The target is the bacterial RNA-binding protein KhpA.

Target sequence: MREFLEFVVRQLVDSPDEAIITEIPSGKTIIFRLQLRQSDIGRVIGRNGQTIQAIRALLSSSASRHGQRAALEIVE

Starting antibody Fv, with heavy and light chains each numbered sequentially: VH: EVQLVQSGAEVKKPGASVKVSCKASGYIFSDYVFHWVRQAPGQGLEWIGGIIAGLRVTFYRRKFQGRVTMTADTSTSTVYMELSSLRSEDTAVYYCARATLSNPAYGYWGQGTLVTVSS VL: DVQVTQSPSSLSASVGDRVTITCRSSESVDNPDFYSYLSWYLHKPGKAPQLLIYEISNRASGVPDRFSGSGSGTDFTLTISSLQPEDFATYYCQQIGIGSATFGQGTKVEIK

Predicted structure:
């Protein structure tokens, strides 16, 4: 899951070297923390939220196959 | 029409936590984005963070990372902001506001909740 | 980080005056494919803020047509064409996206 999210985020942002992805296990939930440049947050969200909704759907699907839930926390 | 009703004023000591609620009239849809904004005495508006209620996606200003938690309960149409390790400079009126994924402007605002942190 | 600076910090005006408030952002906001843009709010003591202008120049529902927004790139203007008694308030610009926001420091409009 982290490798998938990292790959997708690197394709979306202008400053991939400033994107920090941290994985925080919490029981059956995995919290993915994305630290991004403020100007790159919109690129991960996408127009009308289309990109973030697609990312969430894929993370949720992948996590549920392993009996887990995914949460996404974005920090500027 | 849409109304956001916040919990009442709170008085806290330094080091405590506060949890402010914001109840939305009607159903919370997956494309709603709720924001928290505060105004300290004599200061301007300051964005704290937000939540896409239906997606378990939160956004925090770096200044508040580690001290703030935002949650949503869609069954009660309520969003929450909890701020921990309170300091006197956290004394402010805290507002919730609602936007959508298609229109990020804050079109609807709660009435505000005064949080006073006094020694 | 994005910085947003308003000018002036305060002004005094009479009913009927034309009032202009400017806002400068450290980053450009006016790409139609951008995921951020500029909005304006009115705020009175003891009241919740009120959205006036979204997406640079669009009036929010119920906002009188004496309010207009303009600008591009990093420089934006809110204009009140004929100031009314209910317009004495503090005005904020905001560069916003879904997951980030920066308010200007505010402009207080006072009655002369």
């Amino acid at each position: 899951m982290r490798e998938f999210l990292e790959f997708v985020v690197r394709q979306l942002v202008d400053s991939p070297d400033e994107a920090i992805i941290t994985e925080i296990p919490s029981g059956k939930t995995i919290i993915f923390r994305l630290q991004l440049r403020q100007s790159d947050i919109g690129r991960v969200i996408g127009r009308n939220g289309q990109t973030i909704q697609a990312i969430r759907a894929l993370l949720s699907s992948s996590a549920s196959r392993h009996g887990q839930r995914a949460a996404l926390e974005i920090v500027e | 029409e849409v109304q956001l009703v916040q919990s009442g004023a709170e008085v806290k000591k330094p080091g405590a936590s506060v949890k402010v609620s914001c109840k939305a009239s009607g159903y919370i849809f997956s494309d709603y984005v709720f924001h928290w904004v505060r105004q300290a005495p004599g200061q301007g508006l300051e964005w704290i963070g937000g939540i896409i209620a239906g997606l378990r996606v939160t956004f925090y200003r770096r200044k508040f990372q580690g001290r703030v938690t935002m949650t949503a309960d869609t069954s009660t149409s309520t969003v929450y902001m909890e701020l921990s390790s309170l300091r006197s400079e956290d004394t402010a009126v805290y507002y919730c506001a609602r936007a959508t994924l298609s229109n990020p402007a804050y079109g609807y605002w709660g009435q505000g909740t005064l949080v006073t942190v006094s020694s | 980080d994005v910085q947003v600076t308003q000018s002036p910090s305060s002004l005094s005006a009479s009913v009927g005056d034309r009032v202009t408030i400017t806002c400068r952002s450290s980053e450009s906001v006016d790409n139609p494919d951008f995921y951020s843009y500029l909005s304006w709010y009115l705020h009175k003591p003891g009241k919740a803020p009120q959205l006036l202008i979204y997406e640079i120049s669009n009036r929010a529902s119920g906002v009188p047509d004496r309010f207009s927004g303009s600008g591009s790139g990093t420089d934006f203007t809110l204009t009140i064409s004929s100031l009314q008694p209910e317009d004495f308030a503090t005005y904020y610009c905001q560069q916003i996206g879904i997951g980030s926001a920066t308010f200007g420091q505010g402009t207080k409009v006072e009655i002369k």

All structures and binding effects described here, however plausible, are computed predictions rather than measurements.

Problem 1. Would changing light Asp33 to Tyr make binding weaker or stronger?

Solution. Much weaker, by prediction. Asp33, in CDR-L1, has no steady contact with the target, and the variant cannot be placed reliably, so the contacts do not explain the loss. Asp stays.

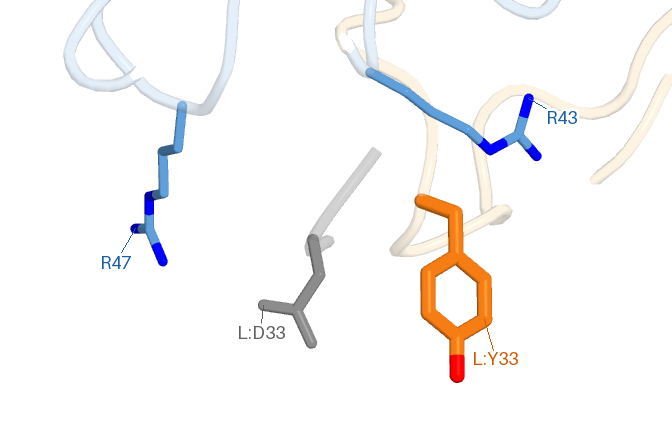
Light Asp33 to Tyr is overlaid on the earlier pose near target Arg43 and Arg47, with the old side chain gray, the new one orange and target residues blue. Dashes in these pictures mark polar contacts in a single prediction; the text counts only contacts that most of the models share.

Problem 2. Does light Glu27 to Ser make a better binder?

Solution. No, it is predicted to make a worse one. This CDR-L1 glutamate grazes target Arg37 and Ser39, whereas serine makes no lasting contact. The longer, negative side chain may offer a weak attraction to Arg37, and it is retained.

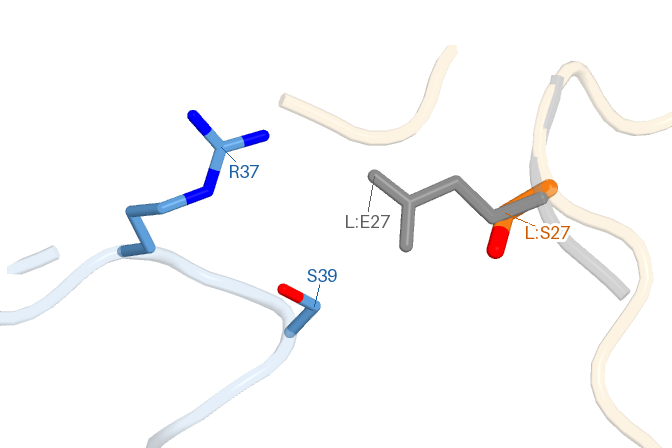
Light Glu27 to Ser is shown with target Arg37 and Ser39.

Problem 3. Could heavy Val57 to Met give a tighter hold on the target?

Solution. No, the modelled hold is far looser. Val57, in CDR-H2, rests against target Ile52, Arg56 and Leu72, and with methionine no dependable complex emerges. This largely hydrophobic patch may prefer a compact, branched side chain to a long, flexible one.

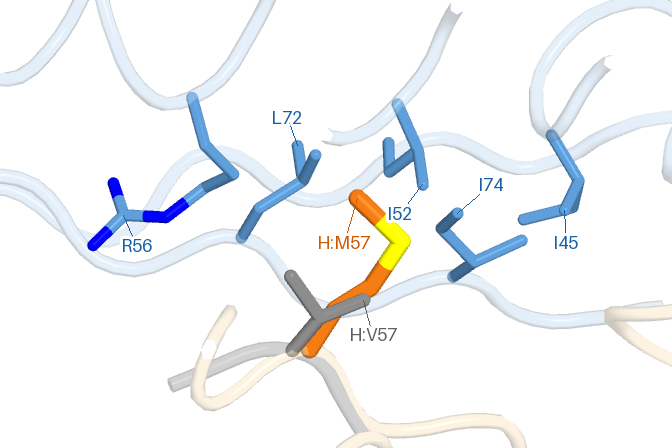
Heavy Val57 to Met is overlaid on the earlier pose among target Ile52, Arg56 and Leu72.

Problem 4. Would heavy Arg56 to Asp weaken binding or strengthen it?

Solution. It is predicted to strengthen it. The CDR-H2 arginine lies close to two other positive residues, target Arg56 and Arg69. Aspartate keeps the backbone hydrogen bond to target Leu72, forms a salt bridge with Arg69 and touches Ala71. Elsewhere, light Ser100 gains hydrogen bonds to target Gln38 and Glu76. Relief of charge repulsion is a likely reason for the gain, and the substitution is carried forward.

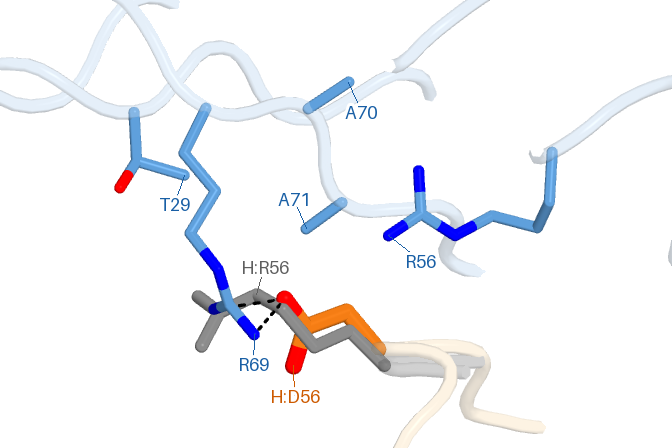
Heavy Arg56 to Asp is shown with target Arg56, Arg69 and Ala71.

Problem 5. Does light Gly97 to Asn improve on the best design so far?

Solution. Yes, the prediction is better, and Asn is kept. Glycine at this CDR-L3 position has no steady partner, while asparagine brushes target Ile41, Gly42 and Ile45. Light Ile98 also gains contact with target Asn48, though heavy Phe59 loses target Ile41. Having a side chain here may steady the loop.

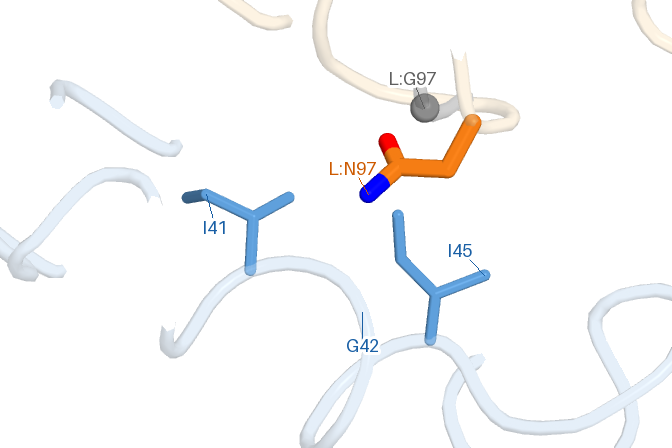
Light Gly97 to Asn is shown with target Ile41, Gly42 and Ile45.

Problem 6. Could light Asn31 to Asp tighten the hold?

Solution. No, the computed hold stays similar. A glancing CDR-L1 contact with target Arg43 becomes a salt bridge, and light Glu27 settles against target Ser39. The cost of drawing charges out of water may cancel their attraction. Asn remains after this step.

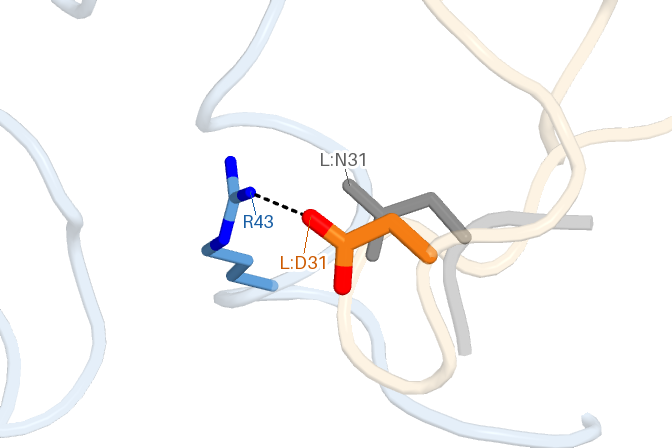
Light Asn31 to Asp is shown with target Arg43.

Problem 7. Would the heavy Phe59 to Tyr variant bind more weakly or more strongly than the best design so far?

Solution. Far more weakly, the prediction says. Either ring, in CDR-H2, lies against target Ile45 and Ile74. Light Phe34 gains contact with target Gly42, and light Ile98 loses target Asn48. Tyrosine's polar hydroxyl is probably ill suited to the hydrophobic surface, and Phe stays.

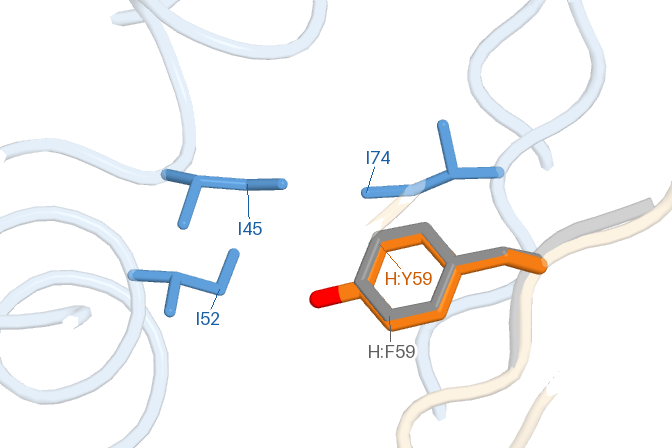
Heavy Phe59 to Tyr is shown with target Ile45, Ile52 and Ile74.

Problem 8. Does light Asp33 to Tyr make a better binder on the current background?

Solution. No, again a far worse one is predicted. Asp33 now forms a salt bridge with target Arg43, while tyrosine only leans on that residue. Losing the charge pair may contribute, although the first step shows a large loss even without a steady bridge to break.

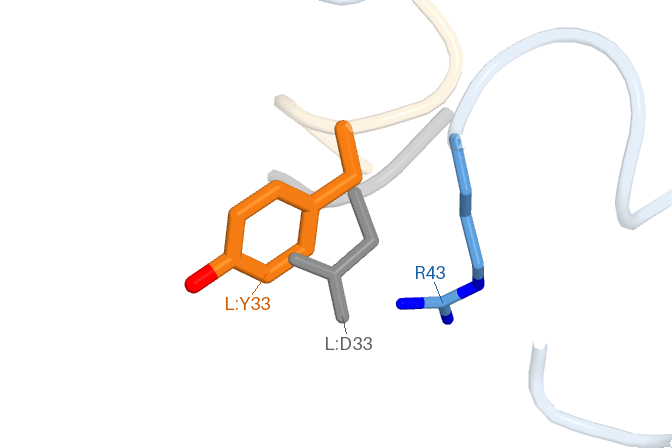
Light Asp33 to Tyr is shown with target Arg43.

Problem 9. Could heavy Leu101 to Asn give a firmer grip?

Solution. No, a much looser grip is expected. Leu101, in CDR-H3, sits against target Gln53, and the variant yields no trustworthy arrangement. Leucine's nonpolar bulk may support that contact or the loop's shape, but one contact hardly explains so large a loss.

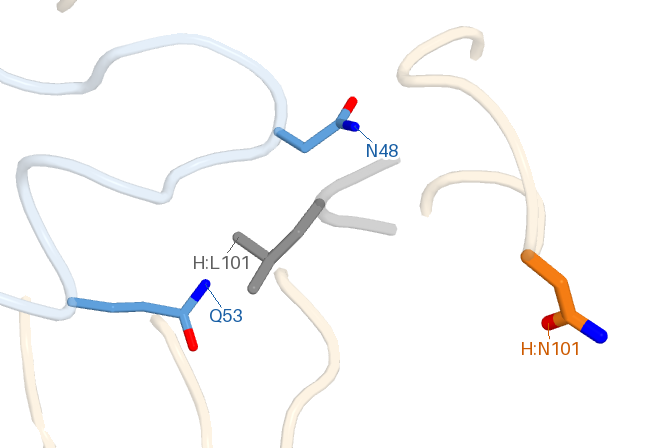
Heavy Leu101 to Asn is overlaid on the earlier pose near target Asn48 and Gln53.

Problem 10. Would heavy Val57 to Ile together with light Asn31 to Asp make binding weaker or stronger?

Solution. Stronger, as modelled, and both are carried forward. Like valine, isoleucine meets target Ile52, Arg56 and Leu72. Light Asp31 only grazes target Arg43 here, and light Glu27 gains contact with target Ser39. Since Asp31 alone changes little, isoleucine may be filling the patch better while keeping valine's branching, though it is not tested by itself.

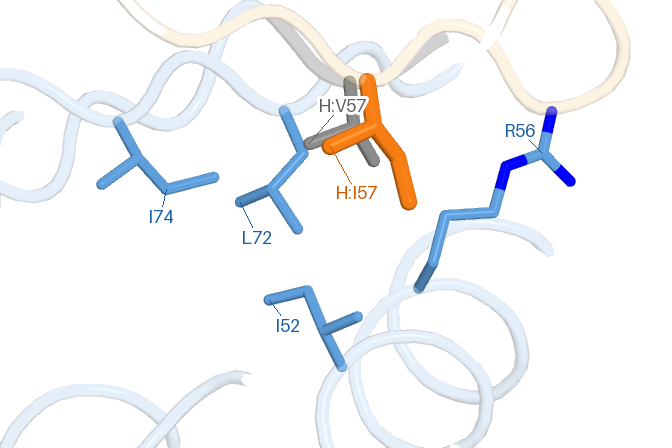
Heavy Val57 to Ile is shown with target Ile52, Arg56 and Leu72.

Problem 11. Do heavy Ser102 to Asp, light Phe34 to Arg and light Ile96 to Ser together make a better binder?

Solution. Yes, by prediction, and all three are kept. In CDR-L1, Phe34 rests on target Ser39. Arginine hydrogen-bonds to that residue's backbone and forms a salt bridge with target Asp14, though it also lies against the like-charged Arg43. Light Asp33 pairs with target Arg43, while light Ser100 loses target Ile41. Before and after, heavy position 102 merely skims target Asn48 and light position 96 has no steady contact. Arg34 changes the contacts most visibly, but the credit belongs to the set.

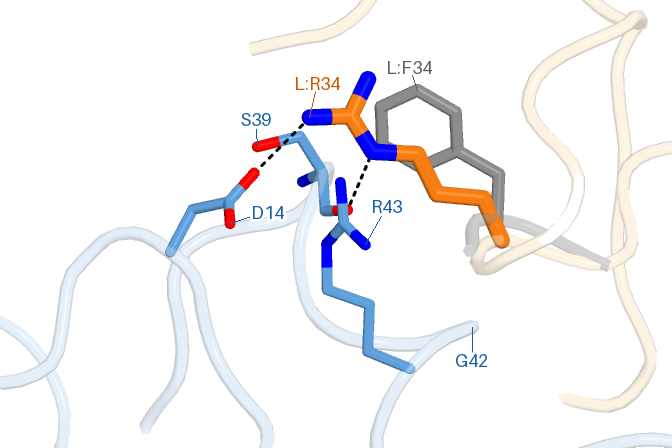
Light Phe34 to Arg is shown with target Asp14, Ser39 and Arg43.

Problem 12. Could heavy Asp56 to Glu tighten the hold?

Solution. No, the predicted hold is about the same. Both acids pair with target Arg69, touch Ala71 and keep the backbone bond to Leu72. The site appears to tolerate the extra length without rewarding it, and Asp stays.

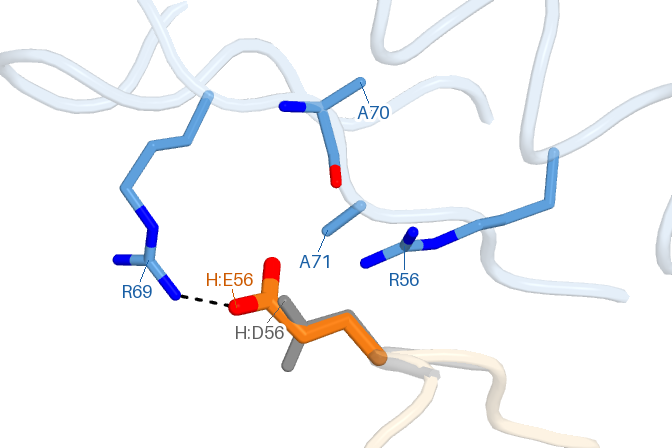
Heavy Asp56 to Glu is shown with target Arg56, Arg69 and Ala71.

Problem 13. Would light Gly99 to Lys with light Ser100 to Thr weaken binding or strengthen it?

Solution. It is expected to weaken it greatly. In CDR-L3, Gly99 lightly touches target Ile41, Ile45 and Glu76, and Ser100 hydrogen-bonds to target Gln38 and Glu76. The variant has no reliable placement. Added bulk may crowd or reshape the loop, but either substitution could be responsible, and neither is kept.

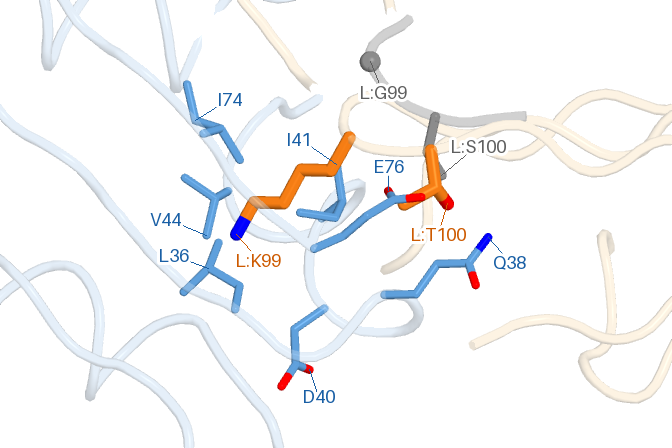
Light Gly99 to Lys and Ser100 to Thr are overlaid on the earlier pose near target Gln38, Ile41 and Glu76.

Problem 14. Do heavy Asp56 to Met, heavy Phe59 to Ala and light Asn97 to Tyr improve the binder?

Solution. No, the computed result is far worse. Methionine touches target Arg69 and Ala71 without a salt bridge, alanine loses Ile45 and scarcely reaches Ile74, and tyrosine leans on Gln38. Heavy Arg62 also loses its hydrogen bond to the target Leu36 backbone. New contacts, including a salt bridge from light Glu27 to target Arg37, do not compensate. Removing the Phe59 ring is a plausible cause, but this step cannot separate the three.

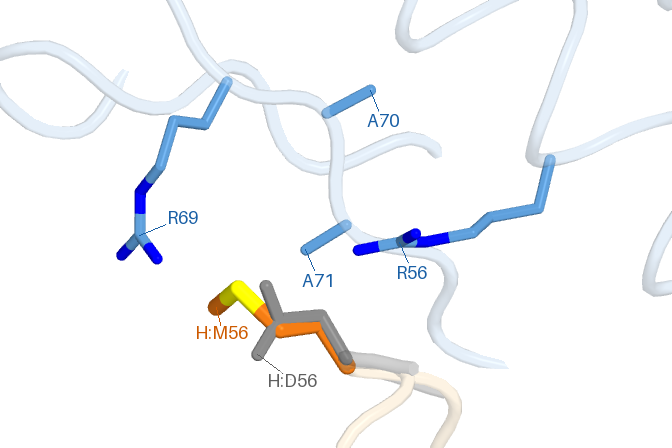
Heavy Asp56 to Met is shown with target Arg56, Arg69 and Ala71.

Problem 15. Could light Asn97 to Tyr alone give a tighter hold?

Solution. No, the modelled hold stays similar. Tyrosine replaces asparagine's faint contacts with fuller ones on target Gln38, Ile41 and Gly42, and light Ser100 regains target Ile41. There seems to be room for a ring but no benefit from it, so Asn stays.

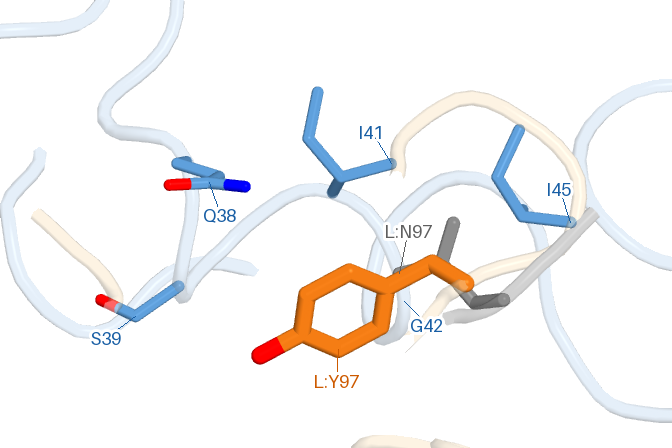
Light Asn97 to Tyr is shown with target Gln38, Ile41 and Gly42.

Problem 16. Would a variant with heavy Asp56 to Leu and light Asn97 to Tyr bind more weakly or more strongly?

Solution. Probably neither, as the predictions are roughly equal, and the pair is not kept. Leucine gives up the salt bridge but lies against target Arg56, Arg69 and Ala71 and preserves the backbone bond to Leu72. Tyrosine covers target Gln38, Ser39, Ile41 and Gly42, and light Arg34 gains a salt bridge to target Asp40. This suggests that avoiding positive charge at heavy position 56 matters more than having an acid, and it points toward Phe59 to Ala as the main liability in step 14.

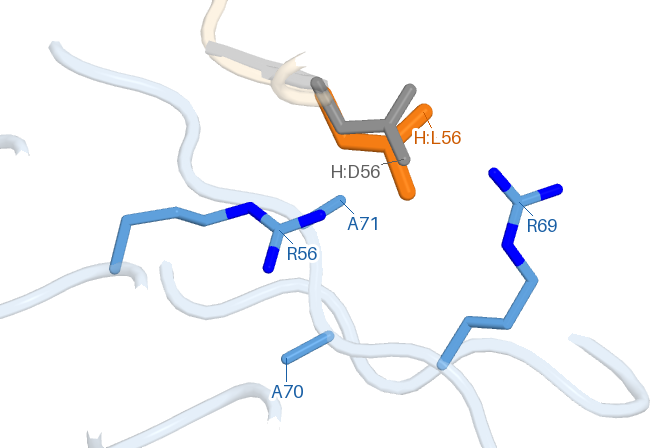
Heavy Asp56 to Leu is shown with target Arg56, Arg69 and Ala71.

The best design overall comes from step 11 and is predicted to bind far better than the start. It carries heavy Asp56, Ile57 and Asp102, and light Asp31, Arg34, Ser96 and Asn97.

Final sequence: VH: EVQLVQSGAEVKKPGASVKVSCKASGYIFSDYVFHWVRQAPGQGLEWIGGIIAGLDITFYRRKFQGRVTMTADTSTSTVYMELSSLRSEDTAVYYCARATLDNPAYGYWGQGTLVTVSS VL: DVQVTQSPSSLSASVGDRVTITCRSSESVDDPDRYSYLSWYLHKPGKAPQLLIYEISNRASGVPDRFSGSGSGTDFTLTISSLQPEDFATYYCQQSNIGSATFGQGTKVEIK

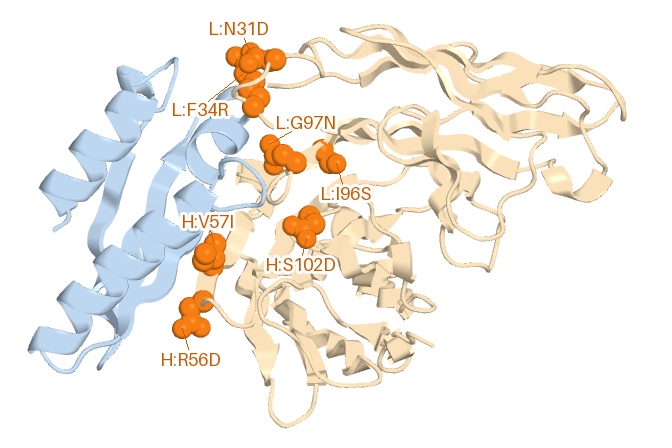
The final complex is shown with the target pale blue, the binder pale orange and side chains that differ from the start as orange spheres.

Against this target, the predictions favor a heavy chain whose residues 56, 58 and 60 pair backbone to backbone with target Leu72, Ile74 and Glu76, with heavy Arg61 adding a salt bridge to Glu76. Heavy position 56 accepts an acid or, apparently, leucine, position 57 suits a branched hydrophobic side chain, and Phe59 and Leu101 are best retained. On the light chain, they favor acids at 27 and 33, near target Ser39 and Arg43, and Asn or Tyr at 97. Light Arg34 reaches target Asp14 as part of a favored combination, while Gly99 and Ser100 keep CDR-L3 compact beside target Gln38 and Glu76.

The predictions argue against Arg at heavy 56, Met at heavy 57, a hydroxyl or probably a missing ring at heavy 59, Asn at heavy 101, Tyr at light 33, and the Lys and Thr pair at light 99 and 100.